The starting design is a 64-residue minibinder against the RlpA-like protein double-psi beta-barrel domain-containing protein from Pyricularia.

Target: MFERDKRLSVMTLAALATTALGSALPPRHTPPLSTRSTALHTGDITYFHPALGACGRTNGDDDLIGSLPQSFFDRYTPGGNPNLNSLCGTRVRVRRGDRHVDVEVVDRCVGCADGDIDISIGAFKHIADVGEGRVGGSWEQI

Starting binder: NIDDYTLEELRELYRRFKADPVVPPGDEELVERIMAAIDEAESEEELAYLLRRLFMRNREFYMQ

Computed backbone of the complex, before any changes:
Amino acid sequence: MFERDKRLSVMTLAALATTALGSALPPRHTPPLSTRSTALHTGDITYFHPALGACGRTNGDDDLIGSLPQSFFDRYTPGGNPNLNSLCGTRVRVRRGDRHVDVEVVDRCVGCADGDIDISIGAFKHIADVGEGRVGGSWEQI
Amino acid sequence: NIDDYTLEELRELYRRFKADPVVPPGDEELVERIMAAIDEAESEEELAYLLRRLFMRNREFYMQ
Repeated sequence: MFERDKRLSVMTLAALATTALGSALPPRHTPPLSTRSTALHTGDITYFHPALGACGRTNGDDDLIGSLPQSFFDRYTPGGNPNLNSLCGTRVRVRRGDRHVDVEVVDRCVGCADGDIDISIGAFKHIADVGEGRVGGSWEQI
Repeated sequence: NIDDYTLEELRELYRRFKADPVVPPGDEELVERIMAAIDEAESEEELAYLLRRLFMRNREFYMQ
């Protein structure tokens, strides 16, 4: 499991920089139930031609939309209905070098590894030539 | 539009794809993972979903 420090600004253990963590303070919660994450996801960026997505909406090539790795997306699918996934409609920033593109989450990427992101061909053109196909980069929720 | 394809049409596209795979540059590992999931599909609904995900990657294969 490699998401611990990417998902949570929780005191994962920031608290745990010292053995004196044992001091029992009143509940001091960083907002641990917030869906907002500061984690940076590093991996490969690919593209696809959109159609009906897991969020229940249909998109086209020129829409700025993205498809998150199933390992990440599925954590937020309550009740087994991907249309109800809380990531649907949220935005992520996809970076490659000094370029970026912001996309709306609309789909679930079956073939992605952890840290990858699959974006519409229209979004991909902001950060790469289509002929490059797969490029290294990162993404984060915004 | 791949969403308009029936499962029978998707199976035919898949047979043709397997006979001569045309994979966009850099997509090889992703396509392999989708094909592995296709092999493990346990329902027609899941199979249709996975086949659509495959062909959303290569519009030229099924367009026109």

All structures and binding outcomes here are computed, not measured.

The binder's third helix supplies much of the interface. Met56 lies against target Phe48, Pro50 and Ala51, while Tyr49 and Leu50 cover target Val110. Arg53, Arg57 and Arg59 form salt bridges with target Asp107, Asp118 and Asp61, respectively. From the binder's second helix, Leu30 and Arg33 meet target Gly111.

## Mutant 1: position 56

Carrying methionine 56 to isoleucine, the binder is predicted to bind far more weakly than its parent, the starting design. The backbone hydrogen bond with target His49 and the contact with target Phe48 survive, but packing against target Pro50 and Ala51 goes. The shorter, branched side chain probably lacks methionine's reach.

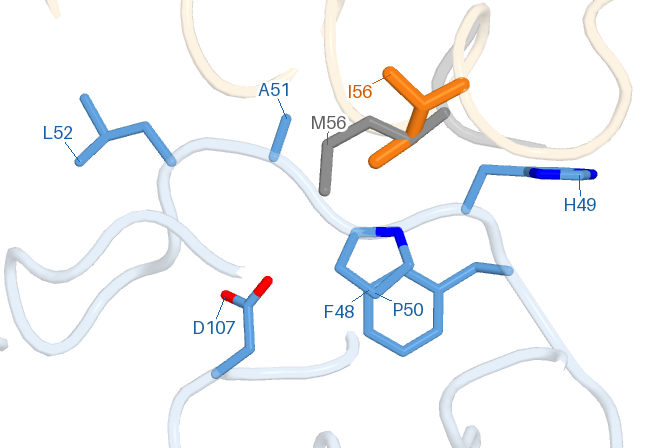
Methionine 56 to isoleucine, old side chain gray and new orange, with target residues including Phe48, Pro50 and Ala51 in blue. Dashes in these pictures mark polar contacts in a single prediction; the text goes by what most predictions agree on, which may be fewer bonds.

## Mutant 2: position 27

The aspartate 27 to glutamine form grips the target more tightly in the model. In its loop, Asp27 only grazes target Thr46, whereas Gln27 rests against it and hydrogen bonds to the backbone of target Tyr47 and Gly133. Glutamine is longer and can donate hydrogen bonds, which plausibly suits this exposed backbone. This becomes the parent.

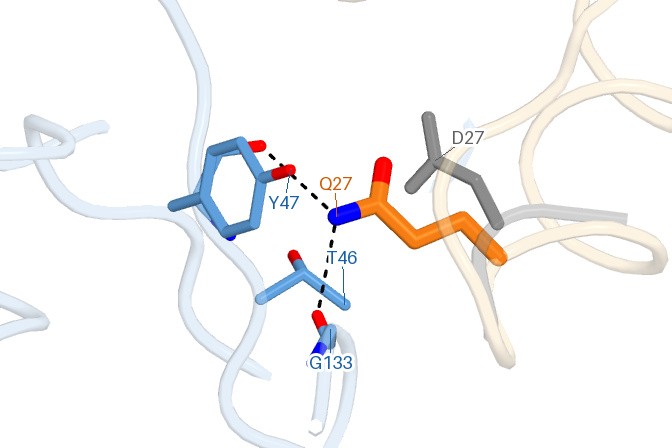
Aspartate 27 to glutamine, with target Thr46, Tyr47 and Gly133.

## Mutant 3: positions 24, 30, 49

From what the model says, combining proline 24 to arginine, leucine 30 to alanine and tyrosine 49 to histidine likely diminishes binding. Ala30 no longer reaches target Thr46, and His49 hardly meets target Val110. Binder Gln27 and Arg33 also lose hydrogen bonds to target Gly133 and Gly111. New packing elsewhere apparently fails to compensate, and the parent stays.

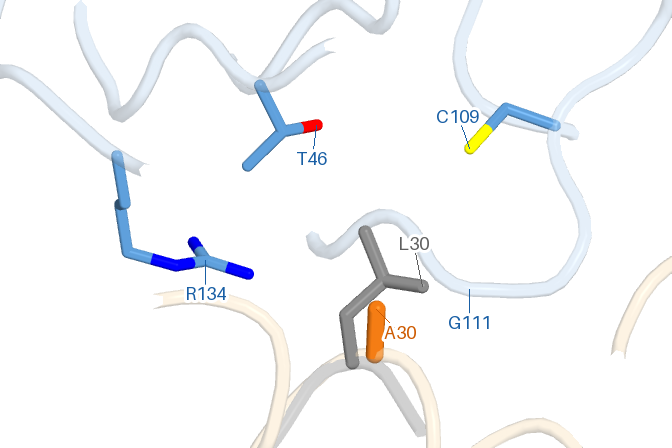
Leucine 30 to alanine, near target Thr46 and Gly111.

## Mutant 4: position 61

Given phenylalanine 61 to glutamate, the mutant is expected to roughly equal the parent in binding. Neither side chain makes lasting target contact from this loop, which may explain why such different chemistry is tolerated. The mutation is not kept.

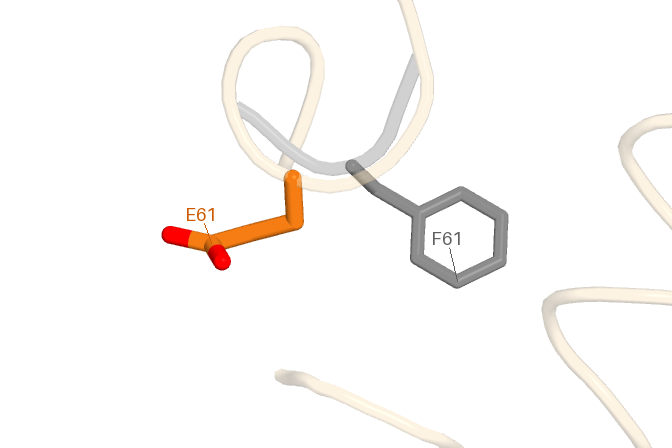
Phenylalanine 61 to glutamate, with no target residue close enough to draw.

## Mutant 5: positions 24, 30, 34

With proline 24 to arginine, leucine 30 to alanine and isoleucine 34 to leucine, predicted binding about matches the parent's. The pose shifts, Arg24 hydrogen bonds to target Tyr47, Leu34 reaches target Val110, and Glu29 pairs with target Arg134. These gains may offset the loss of packing against target Thr46 and of hydrogen bonds to target Gly133 and Gly111. The parent is unchanged.

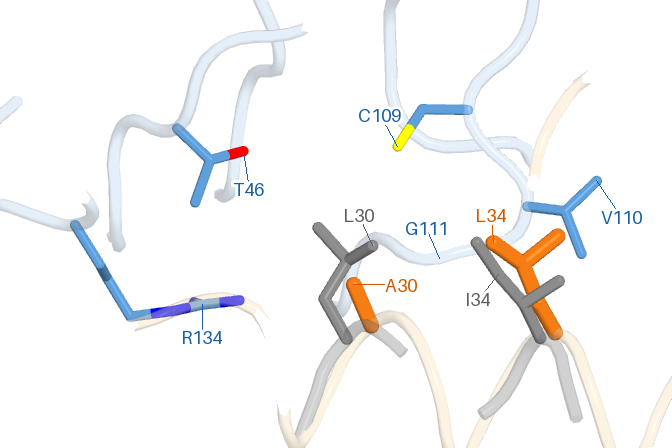
Leucine 30 to alanine and isoleucine 34 to leucine, near target Thr46, Val110 and Gly111.

## Mutant 6: positions 49, 56, 61

The form with tyrosine 49 to histidine, methionine 56 to asparagine and phenylalanine 61 to glutamate is predicted to grip less tightly. In a shifted pose, Asn56 adds a hydrogen bond to the target's His49 backbone but gives up methionine's hydrophobic contacts, and the binder's own His49 leaves target Val110. Since Glu61 alone is neutral, lost packing is the likelier cause. The set is dropped.

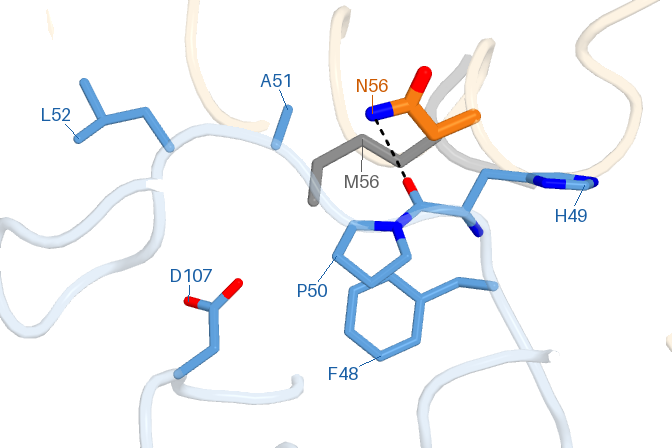
Methionine 56 to asparagine, beside target Phe48, His49, Pro50 and Ala51.

## Mutant 7: positions 1, 34, 46

Together, asparagine 1 to serine, isoleucine 34 to leucine and glutamate 46 to aspartate likely enhance binding, according to the model. Ile34 merely brushes target Gly111, while Leu34 settles against target Val110, a natural hydrophobic partner. Position 1 still skims target Ala51, and position 46 has no stable contact. Leu34 is thus a plausible contributor, though it is never tested alone. All three enter the new parent.

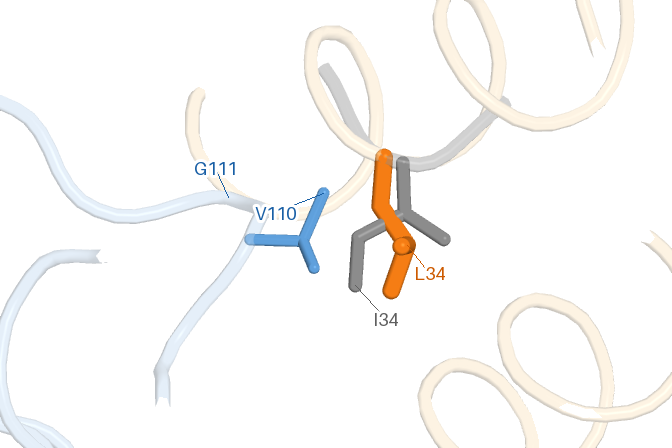
Isoleucine 34 to leucine, with target Val110 and Gly111.

## Mutant 8: position 53

Given arginine 53 to glutamine, the binder is expected to bind about as well as the parent. It trades a salt bridge with target Asp107 and a hydrogen bond to target Leu52 for hydrogen bonds to the backbone of target Arg108 and Val110. Charge seems dispensable here if other polar contacts replace it. The parent keeps arginine.

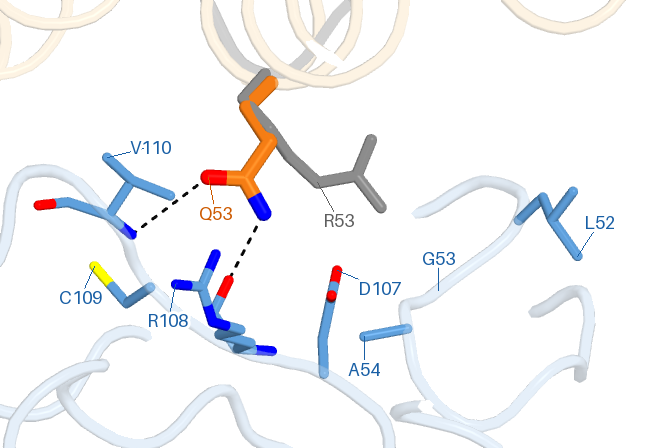
Arginine 53 to glutamine, among target Leu52, Asp107, Arg108 and Val110.

## Mutant 9: positions 30, 49, 56

Carrying leucine 30 to alanine, tyrosine 49 to histidine and methionine 56 to asparagine, the binder forms a far weaker predicted interaction. The model cannot place it reliably, so there are no new contacts to read. Removing hydrophobic side chains from both contacting helices may simply cost too much packing. None is kept.

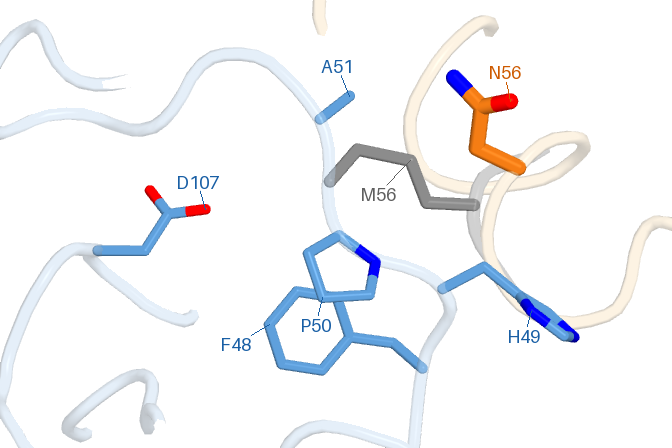
Methionine 56 to asparagine, with target Phe48, Pro50 and Ala51.

## Mutant 10: positions 25, 57, 59

The mutant combining proline 25 to arginine, arginine 57 to leucine and arginine 59 to methionine holds the target far less tightly in the model. The salt bridges to target Asp118 and Asp61 vanish, as does Arg57's hydrogen bond to target Tyr47, and the pose moves. Position 25 stays peripheral. Nonpolar side chains are probably poor partners for these acidic sites, and the parent stands.

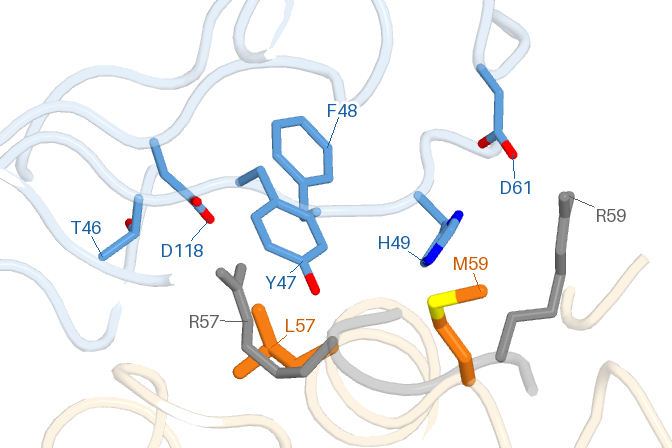
Arginine 57 to leucine and arginine 59 to methionine, near target Tyr47, Asp61 and Asp118.

## Mutant 11: position 2

The model suggests that isoleucine 2 to tyrosine diminishes binding. Near the binder's N-terminus, Ile2 has only a glancing contact with target Ala51, and Tyr2 has none that persists. So small a change doesn't explain the result. Isoleucine stays.

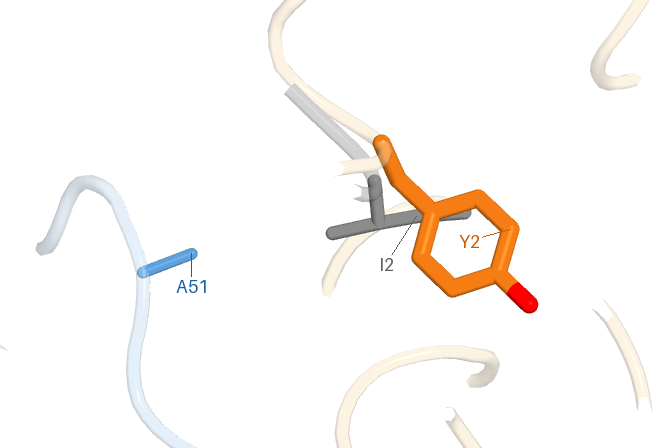
Isoleucine 2 to tyrosine, with target Ala51.

## Mutant 12: positions 27, 53, 59

Given glutamine 27 to serine, arginine 53 to phenylalanine and arginine 59 to tyrosine, binding is expected to fall far short of the parent's. No trustworthy pose emerges. Serine is probably too short for glutamine's hydrogen bonds, and the aromatic rings cannot form salt bridges with target Asp107 and Asp61, but the effects can't be separated. The set is discarded.

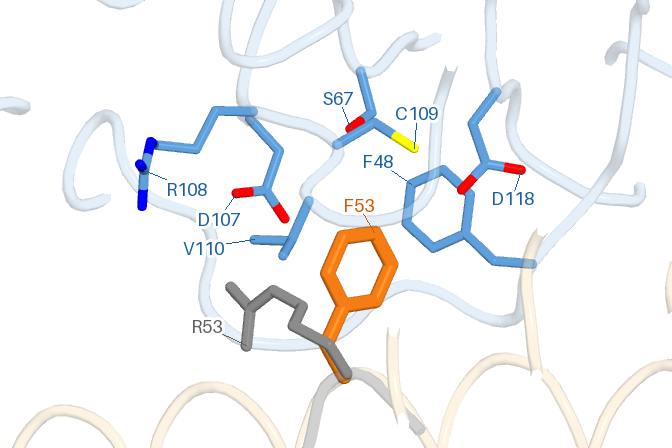
Arginine 53 to phenylalanine, laid onto the parent's pose near target Phe48, Asp107 and Asp118.

## Mutant 13: position 24

With proline 24 to phenylalanine, the modelled interaction is far weaker than the parent's. Phe24 lies against target Tyr47, which proline scarcely reaches, and Arg59 gains a hydrogen bond to target His49, so the contacts don't account for the drop. The pose does shift, but proline itself may not be essential, since mutant 5 tolerates arginine here. Pro24 is retained.

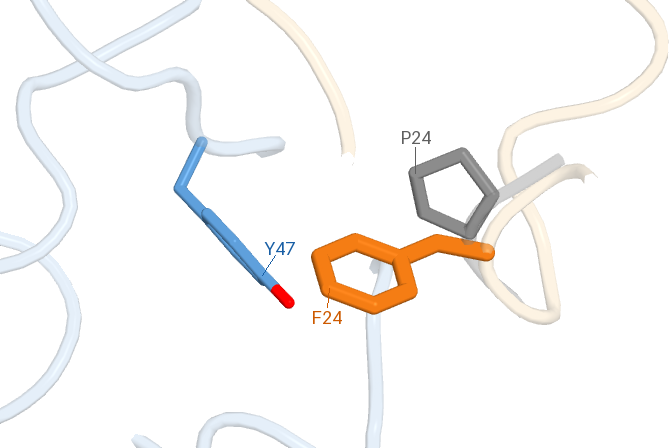
Proline 24 to phenylalanine beside target Tyr47, with the parent laid onto the new pose.

## Mutant 14: positions 27, 49, 57

The form with glutamine 27 to leucine, tyrosine 49 to tryptophan and arginine 57 to lysine has a much looser predicted grip. Lys57 preserves arginine's polar contacts, and Trp49 lies across target Arg108 and Val110. Leu27 still meets target Thr46, but its side chain cannot hydrogen bond to target Tyr47 or Gly133. That is the clearest loss, though not a proven cause. The parent remains.

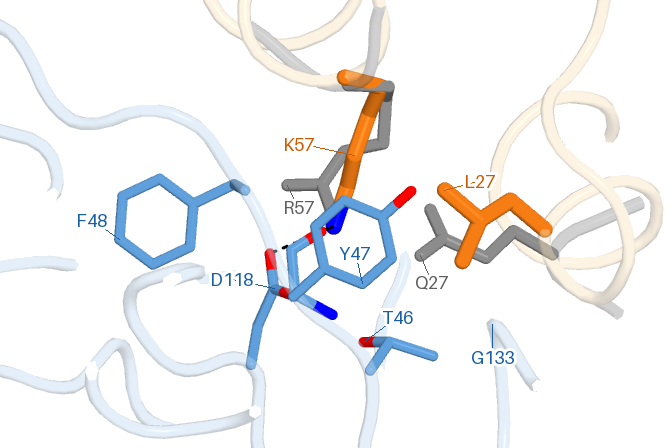
Arginine 57 to lysine and glutamine 27 to leucine, near target Thr46, Tyr47, Asp118 and Gly133.

## Mutant 15: positions 31, 50, 53

By the model's account, combining valine 31 to alanine, leucine 50 to alanine and arginine 53 to glutamine likely enhances binding. Ala50 gives up contact with target Val110, while Gln53 now nestles against that valine and hydrogen bonds to the backbone of target Arg108 and Val110. Position 31 stays off the interface. Gln53 alone is neutral, so the alanines seem to matter, perhaps because a smaller residue 50 makes room. All three are kept.

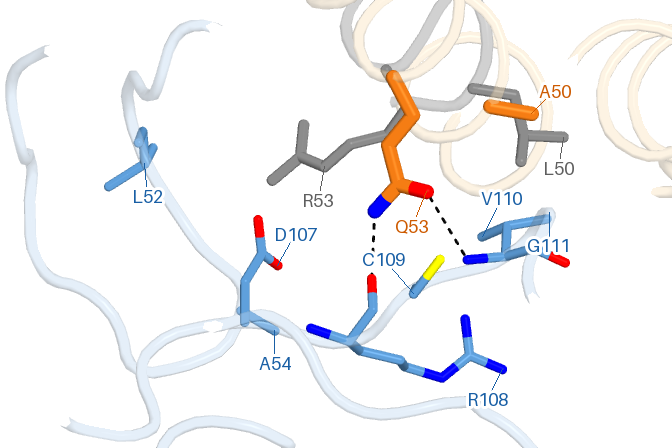
Arginine 53 to glutamine and leucine 50 to alanine, near target Arg108 and Val110.

## Mutant 16: positions 2, 33, 62

Given isoleucine 2 to alanine, arginine 33 to leucine and tyrosine 62 to phenylalanine, the mutant is expected to bind far worse than the parent. Its placement is too uncertain to interpret. Of the replaced residues, only Arg33 is well engaged, hydrogen bonding to the backbone of target Gly111, so its loss is a reasonable suspect. Nothing is carried forward.

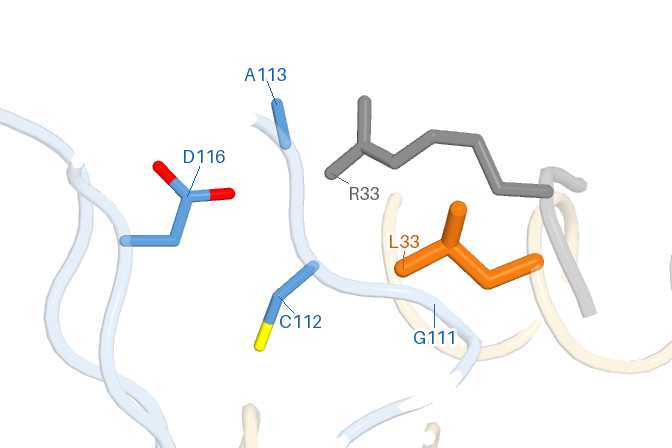
Arginine 33 to leucine, laid onto the parent's pose near target Gly111, Ala113 and Asp116.

## What this target wants

The best design is mutant 15, predicted to bind far better than the start. It carries Ser1, Gln27, Ala31, Leu34, Asp46, Ala50 and Gln53.

Final binder: SIDDYTLEELRELYRRFKADPVVPPGQEELAERLMAAIDEAESEEDLAYALRQLFMRNREFYMQ

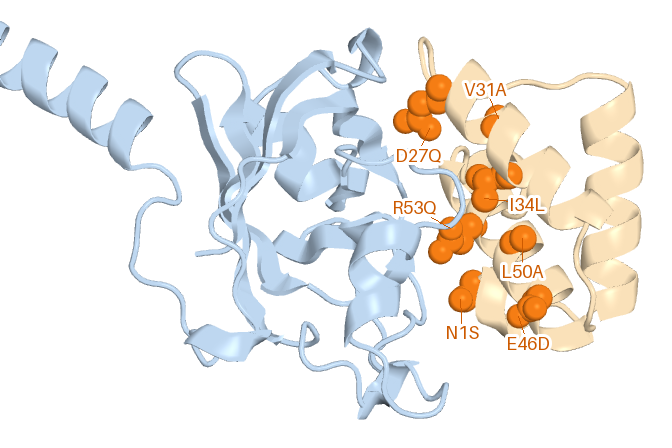
The final complex, target pale blue and binder pale orange, with side chains that differ from the start as orange spheres.

The predictions favor long polar side chains that reach the target's backbone: Gln27 for target Tyr47 and Gly133, Arg33 for target Gly111, and Gln53, accompanied by Ala31 and Ala50, for target Arg108 and Val110. For packing, they favor flexible Met56 against target Phe48 and Ala51, with Leu30, Leu34 and Tyr49 around target Val110 and Gly111. They also favor positive charges at binder positions 57 and 59, facing target Asp118 and Asp61. Of these preferences, Gln27 and Met56 have the cleanest support, as the others rest on combined mutations.

The predictions argue against isoleucine at binder position 56, phenylalanine at 24, tyrosine at 2, and stripping out several packing or polar contacts at once.